A nanobody against a polyketide cyclase / dehydrase and lipid transport protein

The starting design was a 113-residue nanobody that sat against helices of its target, a protein of the polyketide cyclase / dehydrase and lipid transport family, using CDR2, CDR3 and part of its framework. All structures and binding effects described here were computed, and none was measured in a laboratory. Numbering runs sequentially along each chain, without an antibody scheme.

Target: MRYVDRPRTQCEILVGAPLPQVWELVVDIELPARLSDELHRVEWIDGTAEATLGARFLGYNQNRWFGEWRMLSQVVELEPNRVFAWAVMDVDGRFGPATEDPTSASATWRFDLEPETDGVRLRESVRVGPGRSGLNLAIERFGDEEKQVTGRLDMLRESMQRTLAGIKALAETDR

Starting design: EVQLVESGGGVVQPGGSLRLSCVASRISSSGLSMAWYRQTPGNQRDWLATIFSNGSTFYADSVKGRFTVSRDNAKNTVYLQMNSLRPEDTALYYCRDIRGKYWGQGTLVTVSS

Computed backbone of the complex, before any changes:
């Protein structure tokens, strides 16, 4: 799988809790940062305090390869209790041309919630590109594009698994 | 928010071991989901490990295989067992409720040759 193929991955989990409680955790943009050694801080901007369509937030990232960087996110789809999606843009031009345009996003993330008899089926997914990210620089520096893409998708899937497990544990503890 | 107190830090030689404790004041019978972090001067806090109230655990790649998180629900205590310590593990270590807003004082771990 190559970068131009718009690579994607997803995870899902069954959460045994009422849909509104699961939704409240899904839209908590700080929760993934509490479970990540890469994303360590997030904040809503422009006077926004909650998830609304078009709302924007900054994510602050770090790792030993690229040091520290920030990414701008914009909520691109919001259907209460069903869908929360956002696009992530390289606002500072760290990995390519600077952009705040969601159509040039480095990644697009999405939660889907589906009611089931015994709870909520919660899915998280990500699609990489078409905008550039640290993945593009890793491919340029280390080669073996298919390995780099697969490795990044595996890391993202592990991160999603932690987030989903966290939402499950928190939602089910408060029943 | 539950008050959390970290303890168990100290000075240890490379390759040594320490066990940190995170003690919580009274909480609901469903337990507490807690995470360990560390911070070196001039850097942001790094997440290390989480134990959820249902017993699930997750670890950062930098500590997998060396650190183990566990809990005693009856005591509302979470432990971080740190083995094969390296000078790079020298840091101030914190625990926090995964939904909490505030940091405690932390406990200092120094790994020196």
């Amino acid at each position: 799988m190559r970068y131009v193929d718009r690579p994607r991955t997803q995870c899902e989990i069954l959460v045994g809790a009422p849909l509104p409680q699961v939704w409240e955790l899904v839209v908590d943009i700080e929760l993934p940062a509490r479970l990540s050694d890469e994303l360590h801080r997030v904040e809503w901007i422009d006077g926004t305090a909650e998830a609304t369509l078009g709302a924007r937030f900054l994510g602050y990232n770090q790792n030993r390869w690229f040091g520290e960087w920030r990414m701008l996110s914009q909520v691109v789809e919001l259907e209460p209790n069903r869908v929360f999606a956002w696009a992530v843009m390289d606002v500072d031009g760290r990995f390519g041309p600077a952009t705040e345009d969601p159509t040039s996003a480095s990644a697009t993330w999405r939660f889907d919630l589906e009611p089931e008899t015994d709870g909520v089926r919660l899915r998280e997914s990500v699609r990489v590109g078409p905008g550039r990210s640290g993945l593009n620089l890793a491919i340029e520096r280390f080669g073996d594009e298919e390995k780099q893409v697969t490795g990044r998708l595996d890391m993202l899937r592990e991160s999603m698994q932690r987030t989903l497990a966290g939402i499950k544990a928190l939602a089910e503890t408060d029943r | 928010e539950v008050q959390l107190v970290e303890s168990g830090g100290g000075v240890v030689q490379p390759g040594g071991s320490l066990r940190l404790s995170c003690v919580a004041s009274r909480i609901s019978s469903s337990g507490l989901s807690m995470a360990w972090y560390r911070q070196t001067p001039g850097n942001q806090r790094d997440w290390l490990a989480t134990i959820f109230s249902n017993g699930s655990t997750f670890y950062a790649d930098s500590v997998k295989g060396r650190f183990t998180v566990s809990r005693d629900n009856a005591k509302n205590t979470v432990y971080l067992q740190m083995n094969s310590l390296r000078p790079e593990d020298t840091a101030l270590y914190y625990c926090r409720d995964i939904r909490g807003k505030y940091w405690g004082q932390g406990t200092l771990v120094t790994v020196s040759s």

The binder's Phe52 lay across the target's Leu35, Ala165, Gly166 and Ala169, while its Ile98 met Leu35 and Leu170. Framework Trp47 and CDR2 Phe58 rested against the target's Arg162. The binder's Ser53 hydrogen-bonded to Thr173, Tyr37 did so to the backbone of Arg34, and Arg99 formed a salt bridge with Asp28. This design served as the first lead.

1. With T50D, F52L and S53G in CDR2, computed binding went down sharply. Thr50 and Phe52 had shared the target's Leu35, and Ser53 had bonded to Thr173. The design had no reliable placement, and the loss could not be assigned to one mutation.

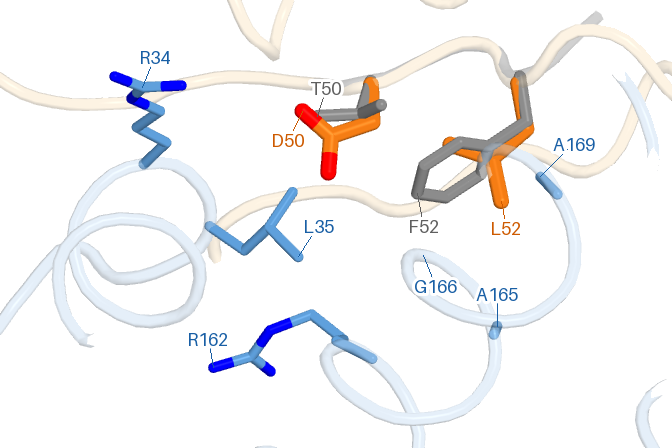
F52L and T50D, laid onto the earlier pose, show old side chains in gray and new ones in orange, with target residues including Leu35 and Arg162 in blue. Each close-up shows one of several predicted models, with close polar atoms joined by dashes; a bond that most other predictions lack is treated as absent in the text.

2. S53L in CDR2 and G100T in CDR3 sent computed binding down, leaving the pose uncertain. Leucine lacks the hydroxyl that Ser53 could offer the target's Thr173, a plausible cost, although replacing the flexible Gly100, which had grazed Arg34, may also have mattered.

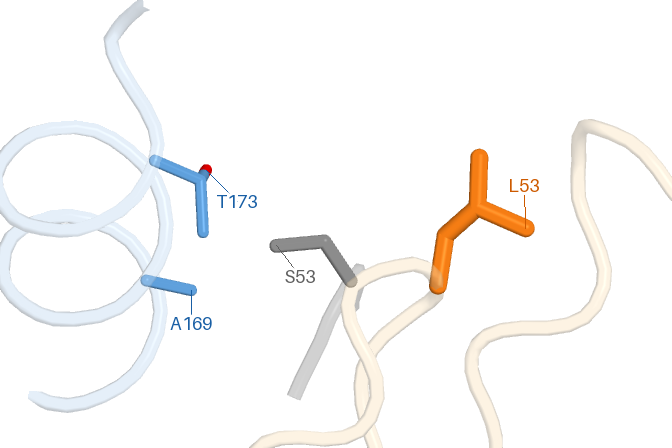
S53L is shown beside the target's Ala169 and Thr173.

3. F52L was made alone, and computed binding went down steeply. No dependable pose remained. Leucine is hydrophobic too, but it probably cannot cover the shallow surface formed by the target's Leu35, Ala165, Gly166 and Ala169 as a flat ring does. This mutation could have accounted for design 1's loss by itself.

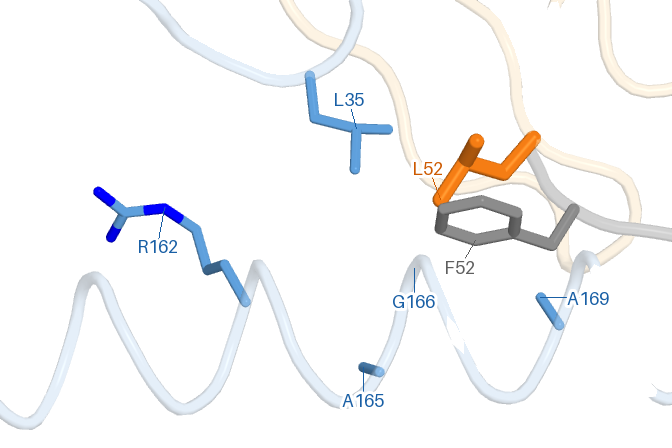
F52L is shown with the target's Leu35, Ala165, Gly166 and Ala169.

4. Combining S30V (CDR1), N54S (CDR2) and R96K (CDR3) took computed binding far down, with no settled pose. Ser30 and Asn54 had only brushed the target's Thr173 and Ala169, and Arg96 had sat near the like-charged Arg34. Such marginal contacts did not explain the drop.

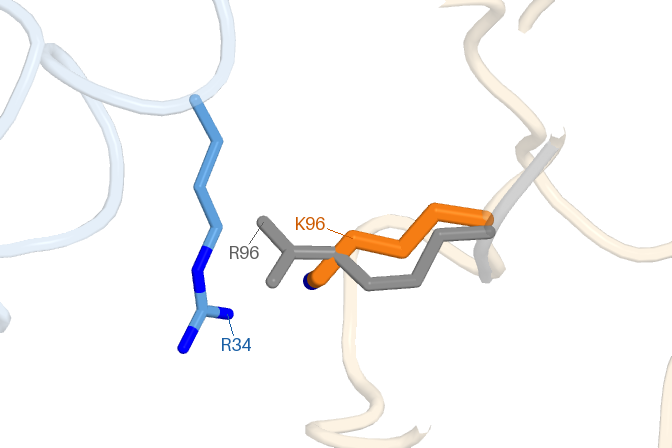
R96K, laid onto the earlier pose, appears near the target's Arg34.

5. S30E in CDR1 came with I98R and G100R in CDR3, and computed binding went down heavily. The design could not be placed with confidence. Of the original residues, Ile98 had the most substantial contact, and putting a charge against the target's greasy Leu35 and Leu170 was the likeliest problem.

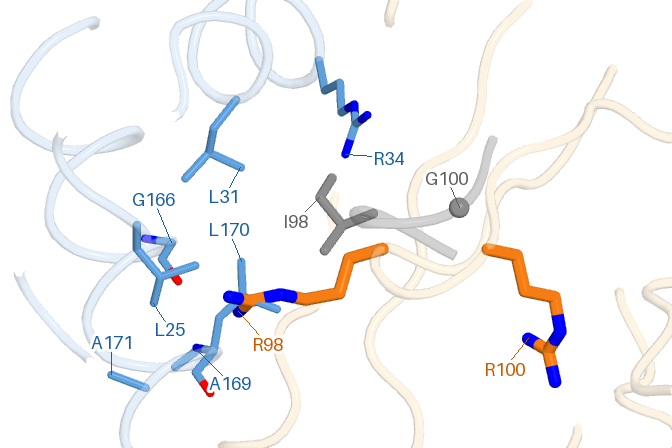
I98R and G100R are laid onto the earlier pose, with the target's Leu31, Arg34 and Leu170.

6. With G31R and M34V in CDR1, computed binding went up, and this design became the current lead. Neither position had held a steady contact. Val34 still had none, but Arg31 now just reached the target's Thr173 and Asp174. A positive charge near that acidic loop may have helped, though the mutations were not separated.

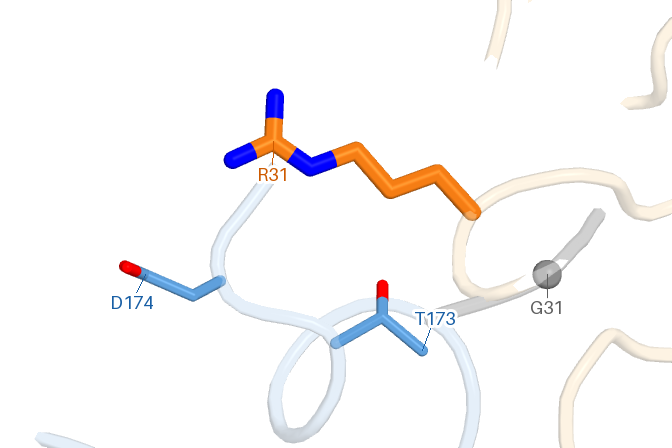
G31R is shown near the target's Thr173 and Asp174.

7. F52L and R99Q, made on that lead, brought computed binding down a long way and left no trustworthy pose. The ring covering the target's Leu35, Gly166 and Ala169 was gone, as was the CDR3 arginine against Leu170. Given design 3, R99Q need not have contributed.

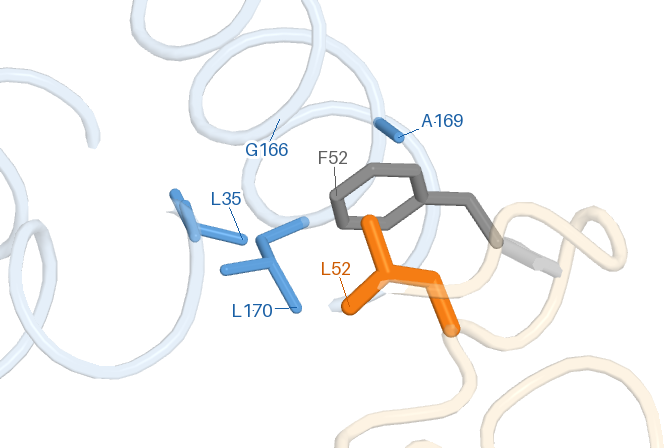
F52L appears with the target's Leu35, Gly166, Ala169 and Leu170.

8. Computed binding went up with T50D, G55D and S56V in CDR2, and all were carried forward. In the preceding lead, none of these positions had engaged the target steadily. Asp50 now lay against the target's Arg162 and formed a salt bridge, Val56 skimmed Ala165, and Asp55 made no lasting contact. The charge pair was the most plausible source of the gain.

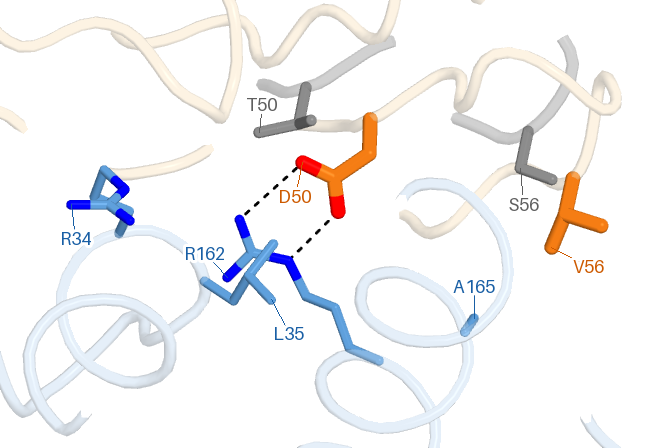
T50D and S56V are shown with the target's Leu35, Arg162 and Ala165.

9. The reversion D50T was paired with F52W, and computed binding went down markedly. The nanobody adopted a different pose, with Thr50 hydrogen-bonding to the target's Glu68 and Trp52 lying against Tyr60, Glu68, Trp69 and Arg70. The Arg162 salt bridge was lost. Since threonine had served in earlier leads, the bulkier ring may have fitted the original site poorly.

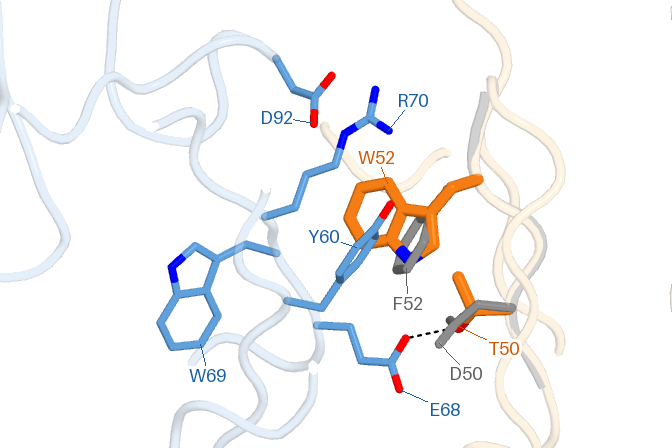
F52W and D50T are shown, with the old binder laid onto the new pose, by the target's Tyr60, Glu68, Trp69 and Arg70.

10. The single CDR3 mutation R99E drove computed binding far down, and the pose became unreliable. In the current lead, Arg99 leaned on the target's Leu170 and formed a salt bridge with Asp174. Glutamate presumably turned that attraction into repulsion while offering Leu170 a shorter side chain.

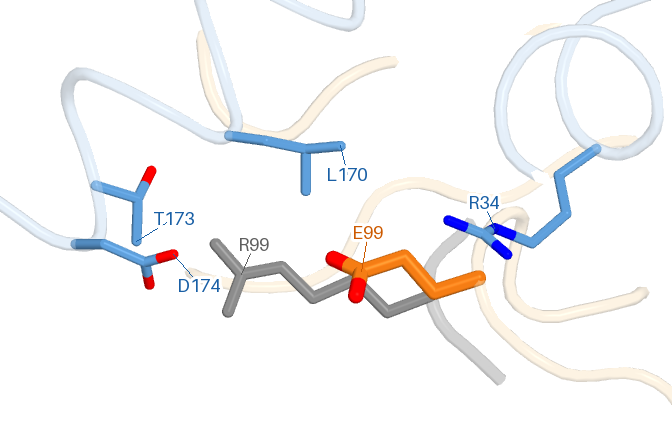
R99E is shown with the target's Leu170, Thr173 and Asp174.

11. G100R alone left computed binding about level, so the lead stayed. Like glycine, the arginine only grazed the target's Arg34. Elsewhere, the binder's Arg31 lost the salt bridge it had by then formed with Asp174, and Ile98 lost contact with Leu35, at no evident net cost.

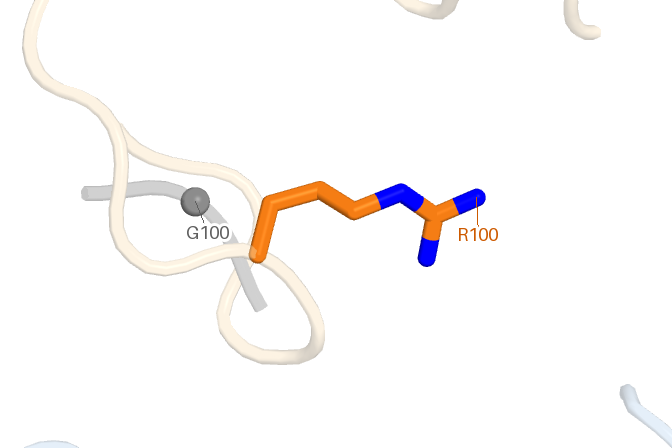
G100R is shown with no target residue close enough to draw.

12. With G100Y at the same CDR3 position, computed binding went up, giving a new lead. Tyr100 was just as peripheral to the target's Arg34, and the binder's Arg31 and Arg99 both lost their salt bridges to Asp174. The contacts did not account for the gain; an effect on loop shape was one possibility.

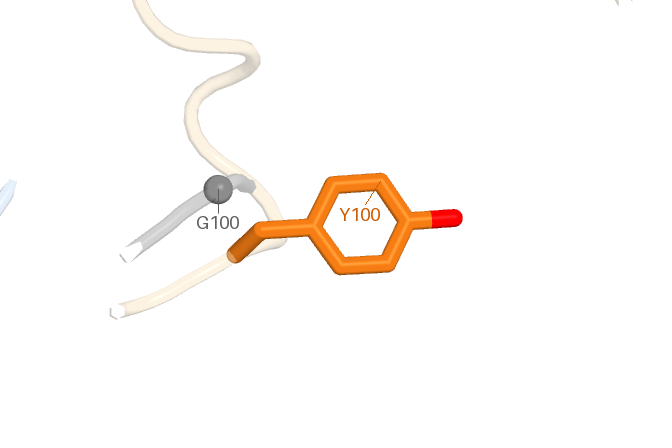
G100Y appears without target residues, none being near enough to draw.

13. S33F in CDR1, with F52V and F58S in CDR2, pushed computed binding down substantially. No convincing pose emerged. Ser33 had brushed the target's Ala169, Phe52 had covered the hydrophobic patch, and Phe58 had lain along Gln161, Arg162 and Ala165. Removing both CDR2 rings probably stripped away too much contact surface.

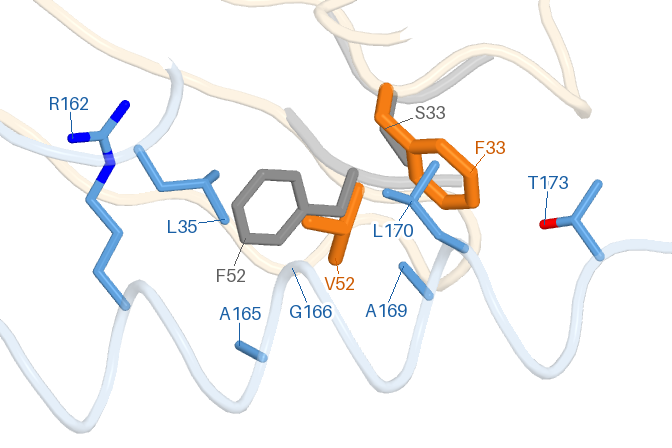
F52V and S33F are laid onto the earlier pose, with the target's Leu35, Ala165 and Ala169.

14. For S53V in CDR2 with K101Y in CDR3, computed binding went down severely and the placement was unresolved. Valine could not keep a side-chain hydrogen bond to the target's Thr173, and tyrosine could not replace Lys101's salt bridge with Glu30. Either loss might have been responsible.

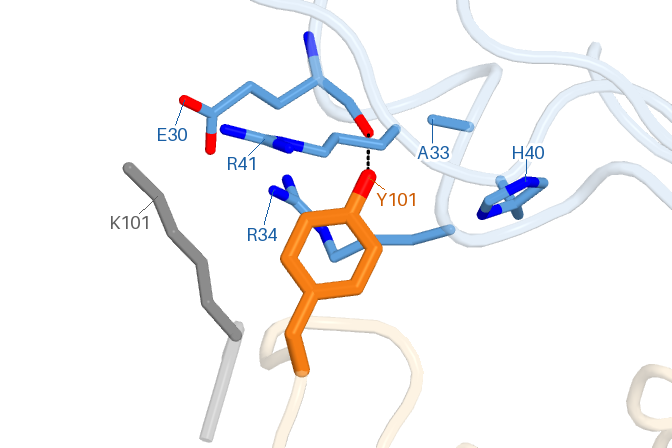
K101Y is shown with the target's Glu30, Arg34 and His40.

15. D50E and Y100E together took computed binding down by a wide margin. Yet Glu50 kept the contact and salt bridge with the target's Arg162, and Glu100 still skimmed Arg34. The contacts left this unexplained, and showed that retaining a charge pair did not guarantee the outcome.

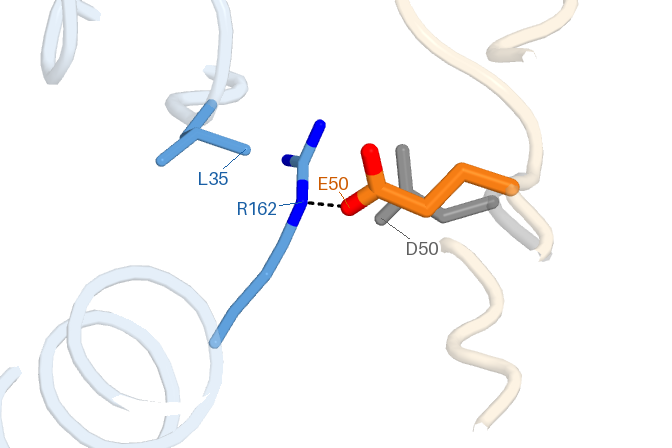
D50E appears beside the target's Leu35 and Arg162.

16. After D50G, F52I and R99S, computed binding went down greatly, with no credible pose. The design gave up the acid paired with the target's Arg162, the ring over Leu35 and the long side chain against Leu170. These losses could not be weighed separately.

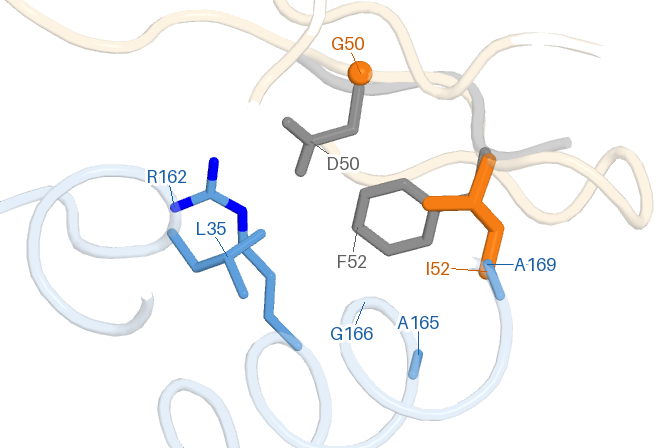
F52I and D50G are laid onto the earlier pose, with the target's Leu35, Arg162 and Ala169.

17. F52D, I98F and R99I also sent computed binding far down, and the pose was indeterminate. Aspartate was probably ill suited to the nonpolar patch under Phe52. The CDR3 mutations also reshaped the residues facing the target's Leu170, including Ile98, whose backbone had hydrogen-bonded to Arg34.

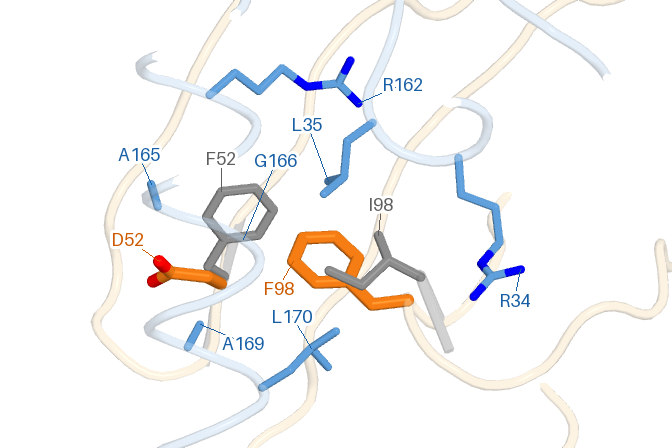
I98F and F52D are laid onto the earlier pose, with the target's Arg34, Leu35 and Leu170.

18. With S33F, R96T and I98T, computed binding went down sharply and no firm placement was found. Arg96 had rested against the target's Arg34, and Ile98 against Leu35 and Leu170. Smaller threonines may have left those surfaces uncovered, while Phe33 may have crowded Ala169.

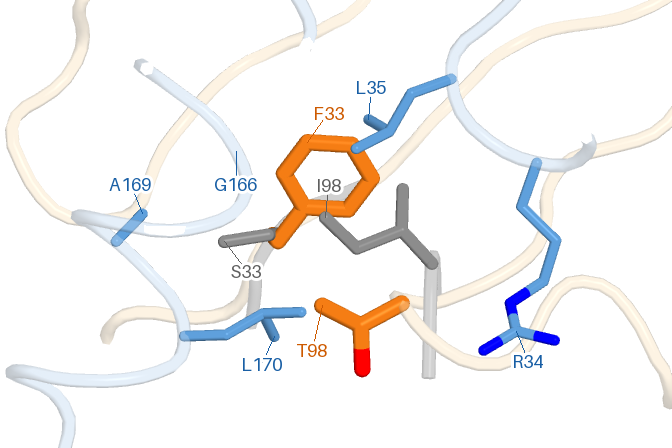
I98T and S33F are laid onto the earlier pose, with the target's Leu35, Ala169 and Leu170.

Design 12 was the best overall, carrying G31R, M34V, T50D, G55D, S56V and G100Y. Its computed binding was far above that of the starting design, and its interface was predicted with confidence.

Final design: EVQLVESGGGVVQPGGSLRLSCVASRISSSRLSVAWYRQTPGNQRDWLADIFSNDVTFYADSVKGRFTVSRDNAKNTVYLQMNSLRPEDTALYYCRDIRYKYWGQGTLVTVSS

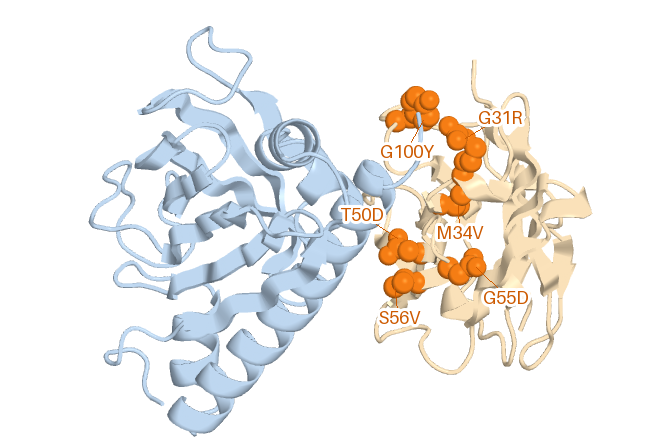
The final complex shows the target in pale blue, the binder in pale orange and side chains that differ from the start as orange spheres.

The predictions favored a binder that covered the target's hydrophobic helical surface and matched the polar groups around it. At the center, they favored Phe52 over Leu35, Ala165, Gly166 and Ala169, with aliphatic Ile98 against Leu35 and Leu170. Around the rim, the preferred design had Asp50, Trp47 and Phe58 at the target's Arg162, a Ser53 hydroxyl for Thr173, a long, basic Arg99 by Leu170, and Lys101 for Glu30. Its framework Tyr37, Gln44, Arg45 and Asp46, never varied, added hydrogen bonds to the target's Arg34, Gln62 and Glu68. Arg31 and Tyr100 were favored at the edge, for less certain reasons.

The clearest things to avoid were leucine at binder position 52 and glutamate at 99, each damaging alone in the predictions. Every other replacement of Phe52, Ile98 or Ser53 also accompanied lower computed binding, though always alongside other mutations.